Client: My target is a cysteine-rich CPCC domain-containing protein from Bacillota: MENICPVCNYNKLFEPPYDSDGYGSDEICPCCGFQFGCDDYPDKMESQRRWREEWIKKGCIWFSKGRPAPYQWNAKEQLNKKND

The starting design is a 94-residue minibinder: GIGNKPKKGKSIVINIDLLNKGKKASMTKFFDAEEMSADEMLEEIEEFLKEQGKKLSPEAKIRLRLFLEDLLEEAKNSKKLVRQVIFLDYEDLN

Computed backbone of the complex, before any changes:
């Protein structure tokens, strides 16, 4: 289980986004704002895809005011990690 | 988390992330902006922290209260669920 957001690929979540039974953690990704177990209704994969598209369209804005972006955080680098 | 998600423009969800000597804890609190004040929200957060053996520093309490007041105002002006993530570290929890 990886602590990686399936929406934006941010890799420092406090919990895995879903448990082995598929239940969401209730964690809110500080990067994109997606809440696991809340915003994935009614279709998990499609909800994640739409959220990612909107987040990118809005300029990949770091979501959280109360948990600031890590030093030198870069959205393009984060998103491109999955091109292997 | 069960996928039971009423979306109200006057509701708030806060994800509280704690870092305690390399050990992480995360918790989510749901608040109704029409039924709660910033002081009441703060009391619930303090009760959660007390269960974790933690207490907000005076400075963190002031900062968090102002943060909650801003969220309440946003929730009252919005028709969407207001969500935020806060991070409390060792300096905030003494």

How does it sit?

Consultant: All structures and outcomes here are computed, not measured. The binder's third strand pairs with the target's S64–R67 loop through backbone hydrogen bonds from V85 and F87. Its first two strands cover target F14 and the D26–I28 strand.

Client: Does R83K improve or worsen binding?

Consultant: It improves predicted binding and becomes the working design. This third-strand lysine keeps arginine's contact with target I28, hydrogen bond to the G33 backbone and salt bridge with D39. It leaves target F63, while binder F67 gains contact with target K65. Those changes don't clearly explain the gain.

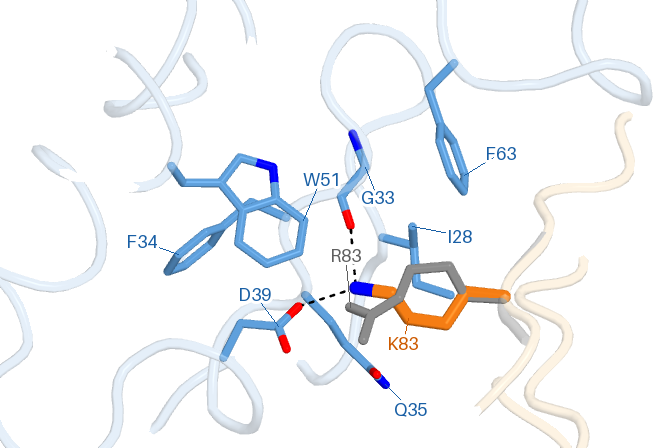
R83K near target I28, G33, D39 and F63, with the old side chain gray, the new one orange and target residues blue. Each close-up shows one of several predicted models, with close polar atoms joined by dashes; the description keeps to bonds found in a majority of the models.

Client: Does G1L push affinity up or down?

Consultant: Neither direction, the prediction suggests. Neither residue makes lasting target contact from this terminal loop, so glycine stays.

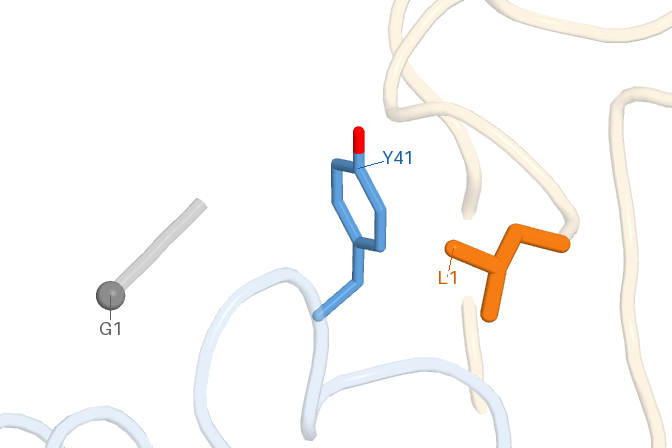
G1L and target Y41, with the old binder laid onto the new pose.

Client: Does V85I tighten or loosen the modelled complex?

Consultant: It loosens it greatly. The third-strand valine nestles against target I28, P30, S64 and R67, whereas the mutant cannot be placed reliably. There may be no room for another methyl group.

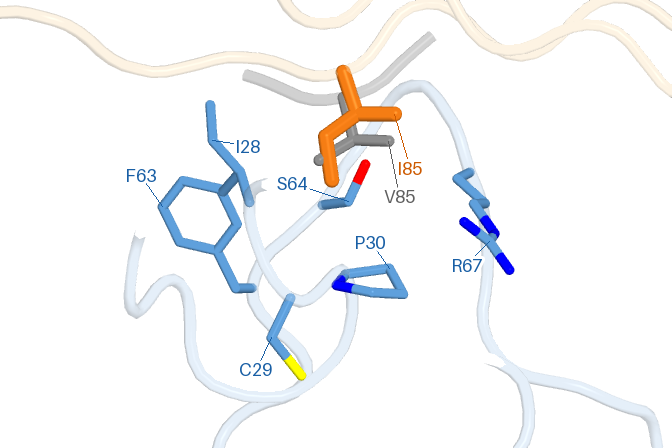
V85I among target I28, P30, S64 and R67.

Client: Compared with the working design, does Q84L bind better?

Consultant: No, predicted binding declines sharply. This third-strand glutamine hydrogen-bonds to target S64 and the K65 backbone. Leucine's side chain cannot, which may be why the mutant has no dependable pose.

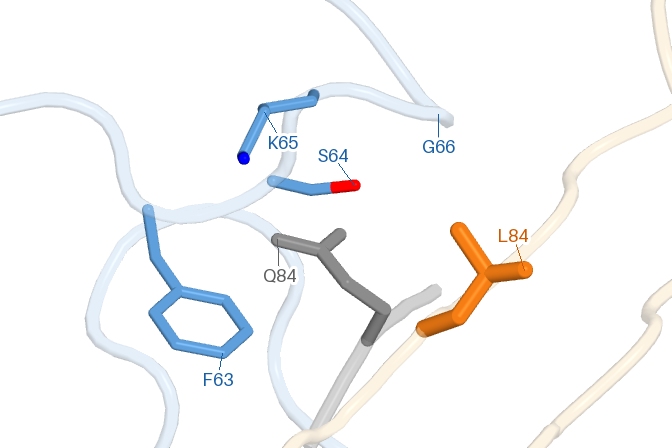
Q84L beside target S64 and K65, with the mutant laid onto the earlier pose.

Client: Is binding better or worse with F67Y?

Consultant: Much worse, as modelled. From the second helix, phenylalanine rests on target K65 and G66. With tyrosine the binder's placement becomes uncertain, perhaps because the hydroxyl fits poorly.

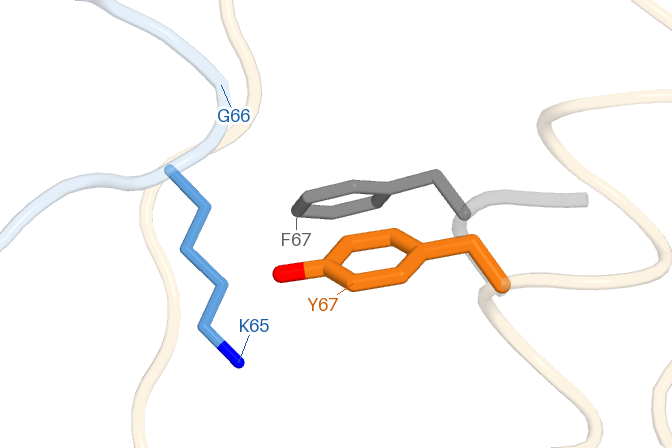
F67Y beside target K65 and G66.

Client: Which way does D17E move affinity?

Consultant: Neither way in the prediction, so aspartate stays. Both acids reach from the first strand to touch target F14 and form a salt bridge with R67, close to the like-charged E27. Elsewhere, one hydrogen bond is traded for another.

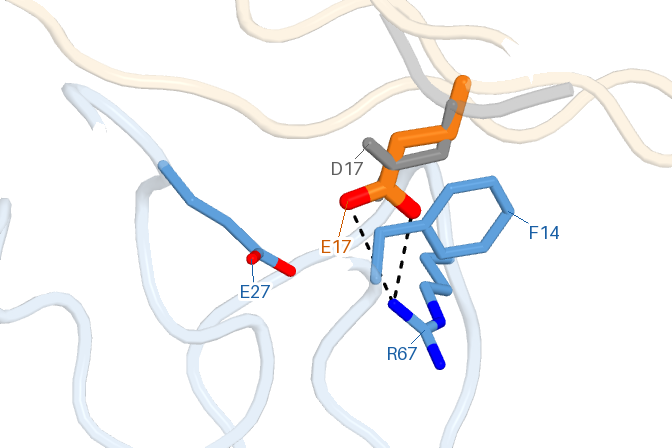
D17E with target F14, E27 and R67.

Client: Does T28R tighten or loosen the complex?

Consultant: It tightens the modelled complex and joins the working design. The second-strand threonine only hydrogen-bonds to the target's D26 backbone. Arginine lies against target E15, D26 and E27, forms salt bridges with both glutamates and bonds to the S25 backbone. Its reach and charge appear to suit this acidic patch.

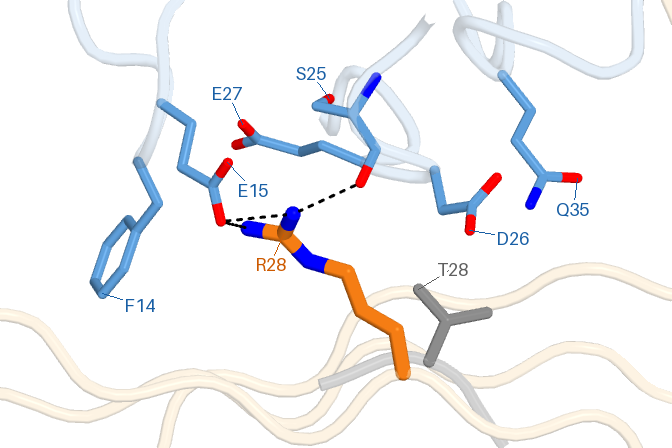
T28R with target E15, S25, D26 and E27.

Client: Does R28Y improve on that?

Consultant: No, predicted binding falls steeply. Tyrosine trades arginine's whole network for contact with target Q35, and binder V13 loses target I28. The rigid ring seems poorly matched to this patch.

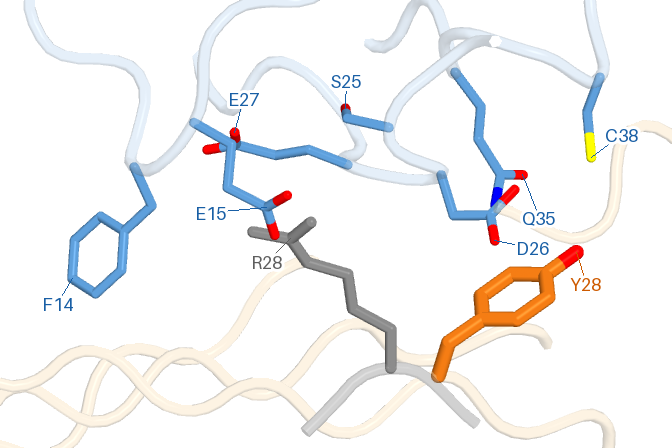
R28Y with target E15, D26, E27 and Q35.

Client: Does F87L help or hurt binding?

Consultant: It helps in the prediction, and is carried forward. Like phenylalanine, this third-strand leucine touches target F14 and R67 and keeps the backbone bond to G66. Binder F67 also regains contact with target G66. The smaller side chain may settle more easily, though the contacts say little.

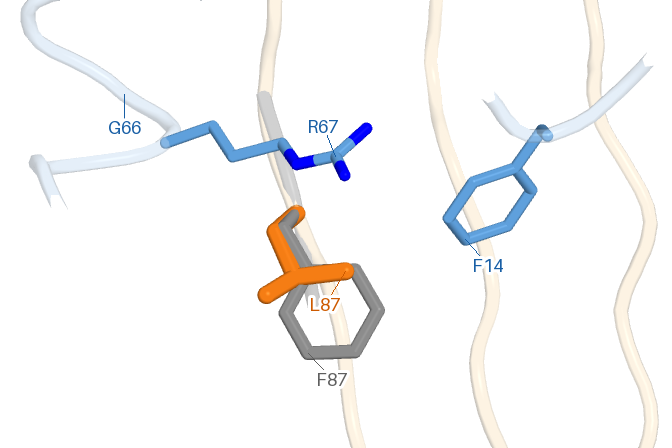
F87L with target F14, G66 and R67.

Client: Does L18V raise or lower affinity?

Consultant: Predicted affinity is about the same, so leucine stays. Either residue only grazes target F14 from the first strand.

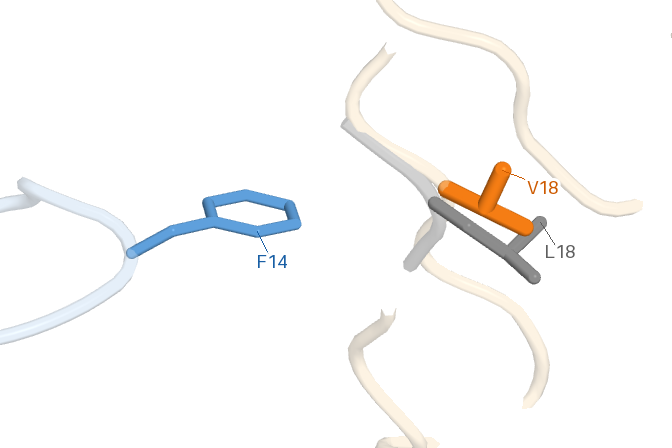
L18V near target F14.

Client: Is the modelled complex tighter or looser with K83V?

Consultant: Far looser. Lysine's links to target G33 and D39 are beyond a short, uncharged valine, and no reliable pose emerges. Since arginine also makes those links, length and positive charge probably matter.

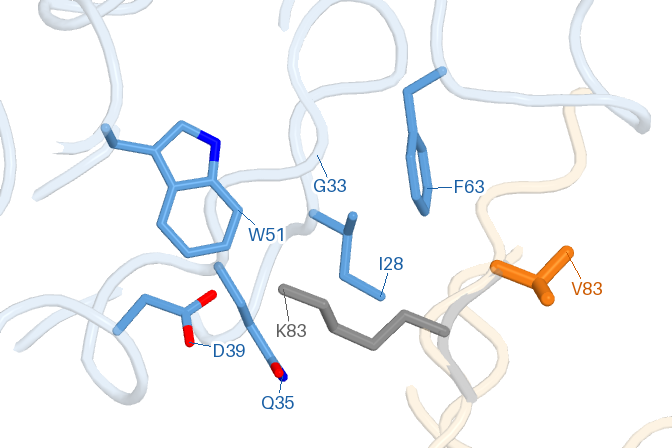
K83V near target I28, G33 and D39, with the mutant laid onto the earlier pose.

Client: Does the R28A mutant bind better than the working design?

Consultant: No, predicted binding declines. Alanine gives up the salt bridges and only brushes target D26 and Q35, while binder N15 loses its bond to the target's D26 backbone. A methyl group is probably too small to cover this surface.

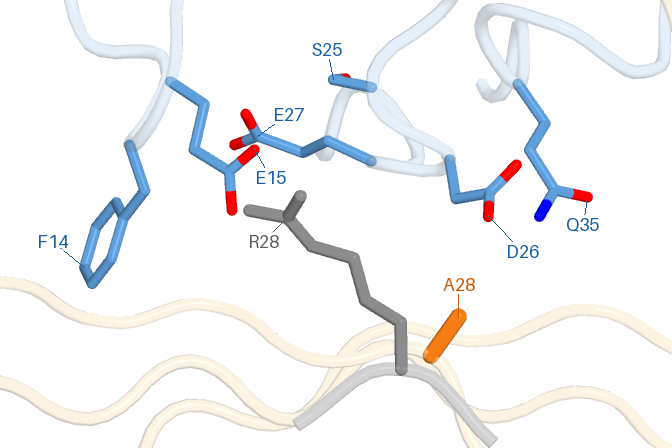
R28A with target E15, D26, E27 and Q35.

Client: And does R28I improve or worsen binding?

Consultant: Neither; it looks neutral in the model, so arginine stays. Isoleucine loses the salt bridges but lies against the target's D26 and I28, and binder L19 and S26 gain contact with target F14. Packing can apparently compensate for charge here.

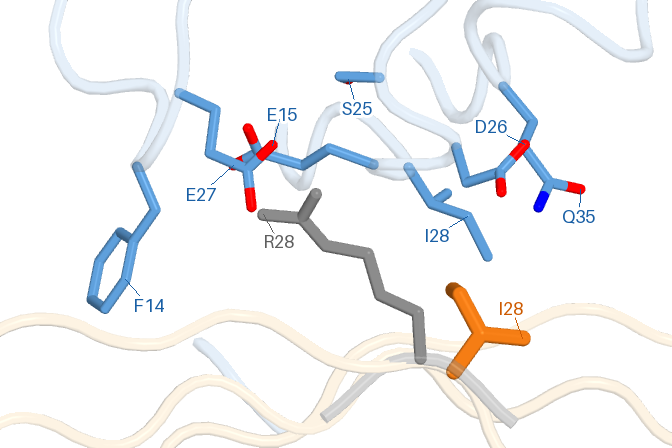
R28I with the target's E15, D26, E27 and I28.

Client: Does K24E send affinity up or down?

Consultant: Far down, by prediction. Both residues touch target F14 from the second strand, but in the mutant binder R28 loses its packing on target E15 and E27 and its salt bridge with E27. The acidic target surface may repel the added negative charge.

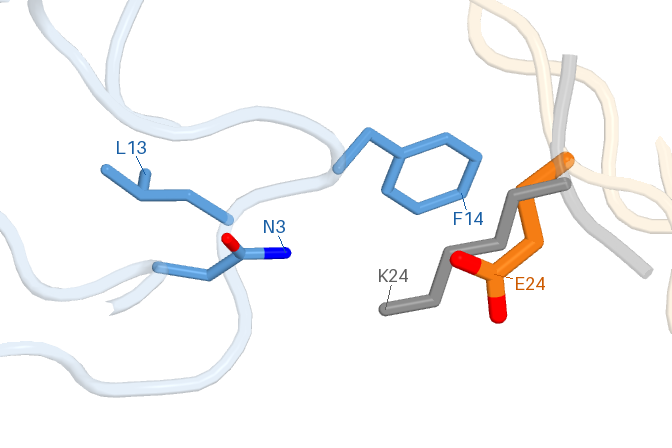
K24E near target N3, L13 and F14.

Client: With F87L now in place, does R28Y tighten or loosen the complex?

Consultant: It again loosens the modelled complex greatly. Tyrosine keeps only target D26 of arginine's partners, and binder L87 loses target F14. The ring seems to fit badly in either background.

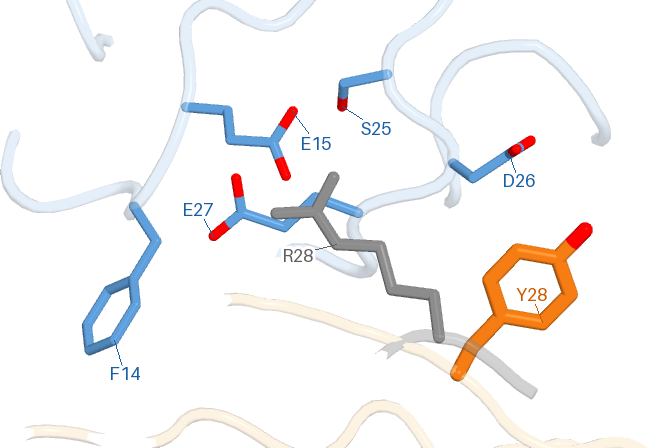
R28Y with target F14, E15, D26 and E27.

Client: Does D17W bind better than the working design?

Consultant: No, predicted binding is far weaker. Tryptophan spreads over target F14, E15 and E27 but forfeits aspartate's salt bridge with R67. Binder R28 also switches a salt bridge from target E15 to D26. Lost charge and crowding could both contribute.

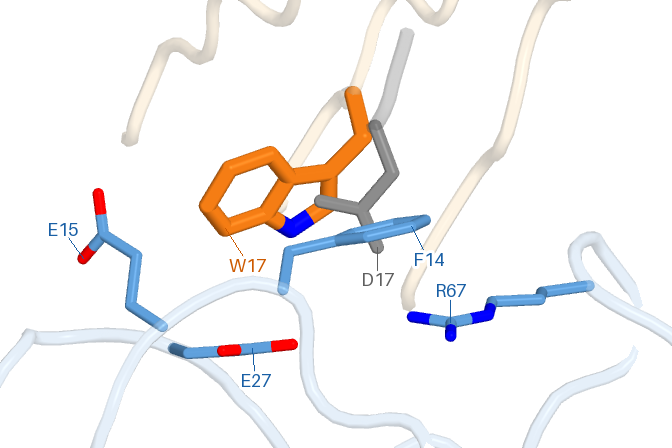
D17W with target F14, E15, E27 and R67.

Client: Does the N15I substitution improve or worsen binding?

Consultant: It worsens predicted binding greatly. The first-strand asparagine hydrogen-bonds to the backbone of target D26 and I28 and touches E27 and I28. Isoleucine retains only the packing against target I28, and binder R28 loses target E15 and S25.

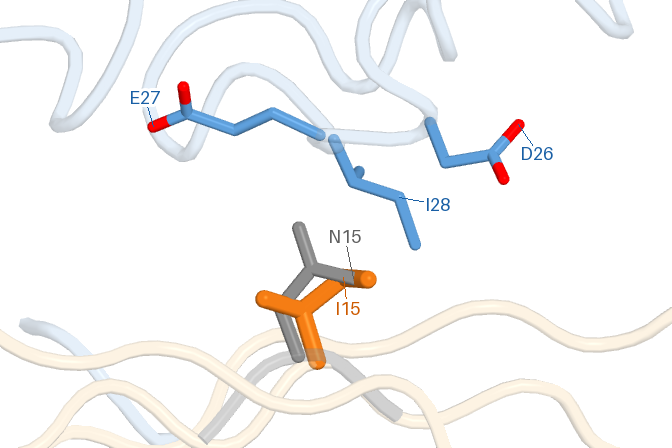
N15I against target D26, E27 and I28.

Client: Does N15L push affinity up or down?

Consultant: Far down in the model. Leucine preserves contact with target E27 and I28 but makes neither hydrogen bond, and binder R28 loses its salt bridge with target E27. Both substitutions suggest that packing cannot replace asparagine's amide.

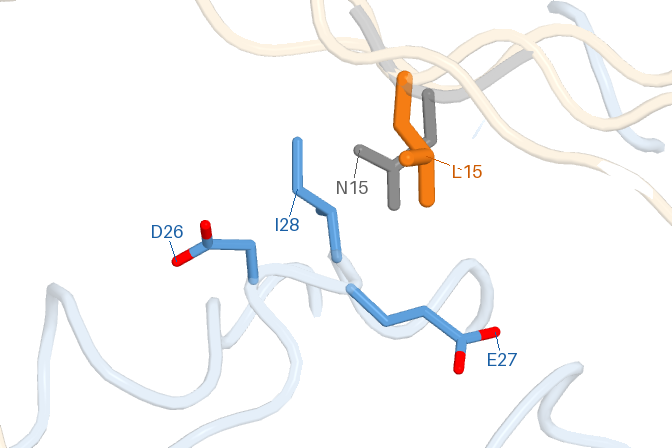
N15L against target D26, E27 and I28.

Client: Does Q84T tighten or loosen the modelled complex?

Consultant: It loosens it greatly. Threonine lacks glutamine's bonds to target S64 and K65 and only skims I28 and F63, while binder N15 and R28 also lose contacts. Taken with Q84L, this suggests the position needs both polarity and reach.

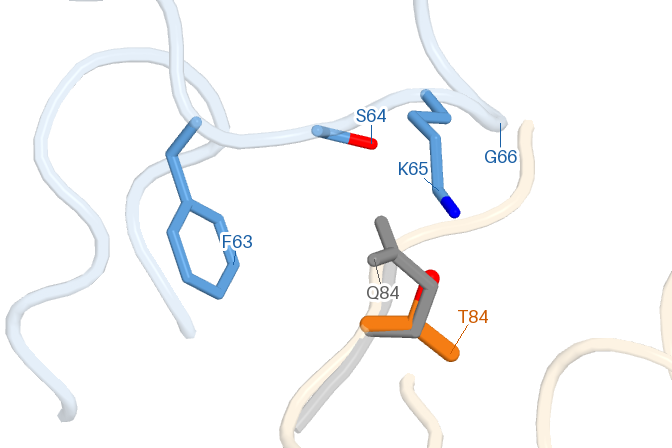
Q84T beside target F63, S64 and K65.

Client: Which design ranks highest overall?

Consultant: The one carrying R83K, T28R and F87L, with a confidently modelled interface and far better predicted binding than the start: GIGNKPKKGKSIVINIDLLNKGKKASMRKFFDAEEMSADEMLEEIEEFLKEQGKKLSPEAKIRLRLFLEDLLEEAKNSKKLVKQVILLDYEDLN

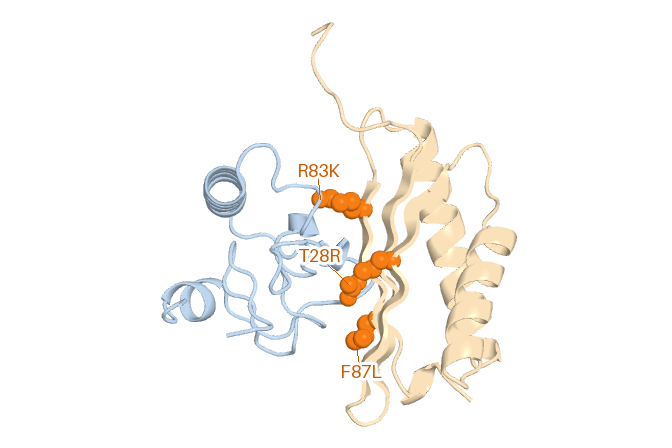
The final complex, with the target pale blue, the binder pale orange and the side chains changed by R83K, T28R and F87L as orange spheres.

Client: What does this target want from a binder?

Consultant: The predictions favor a strand paired with the target's S64–R67 loop. On it, the binder does best with lysine at 83 reaching target D39, glutamine at 84 bonding to the loop, compact valine at 85 against target I28 and P30, and leucine at 87 against target F14. Nearby, binder position 67 favors phenylalanine over tyrosine.

Across the other strands, they favor binder N15 for bonds to the target backbone, an acid at 17 facing target R67, and arginine or isoleucine at 28. They argue against aliphatic replacements for the binder's amides at 15 and 84, short side chains at 28, 83 or 84, extra bulk at 85, tryptophan at 17, tyrosine at 28 and a negative charge at 24.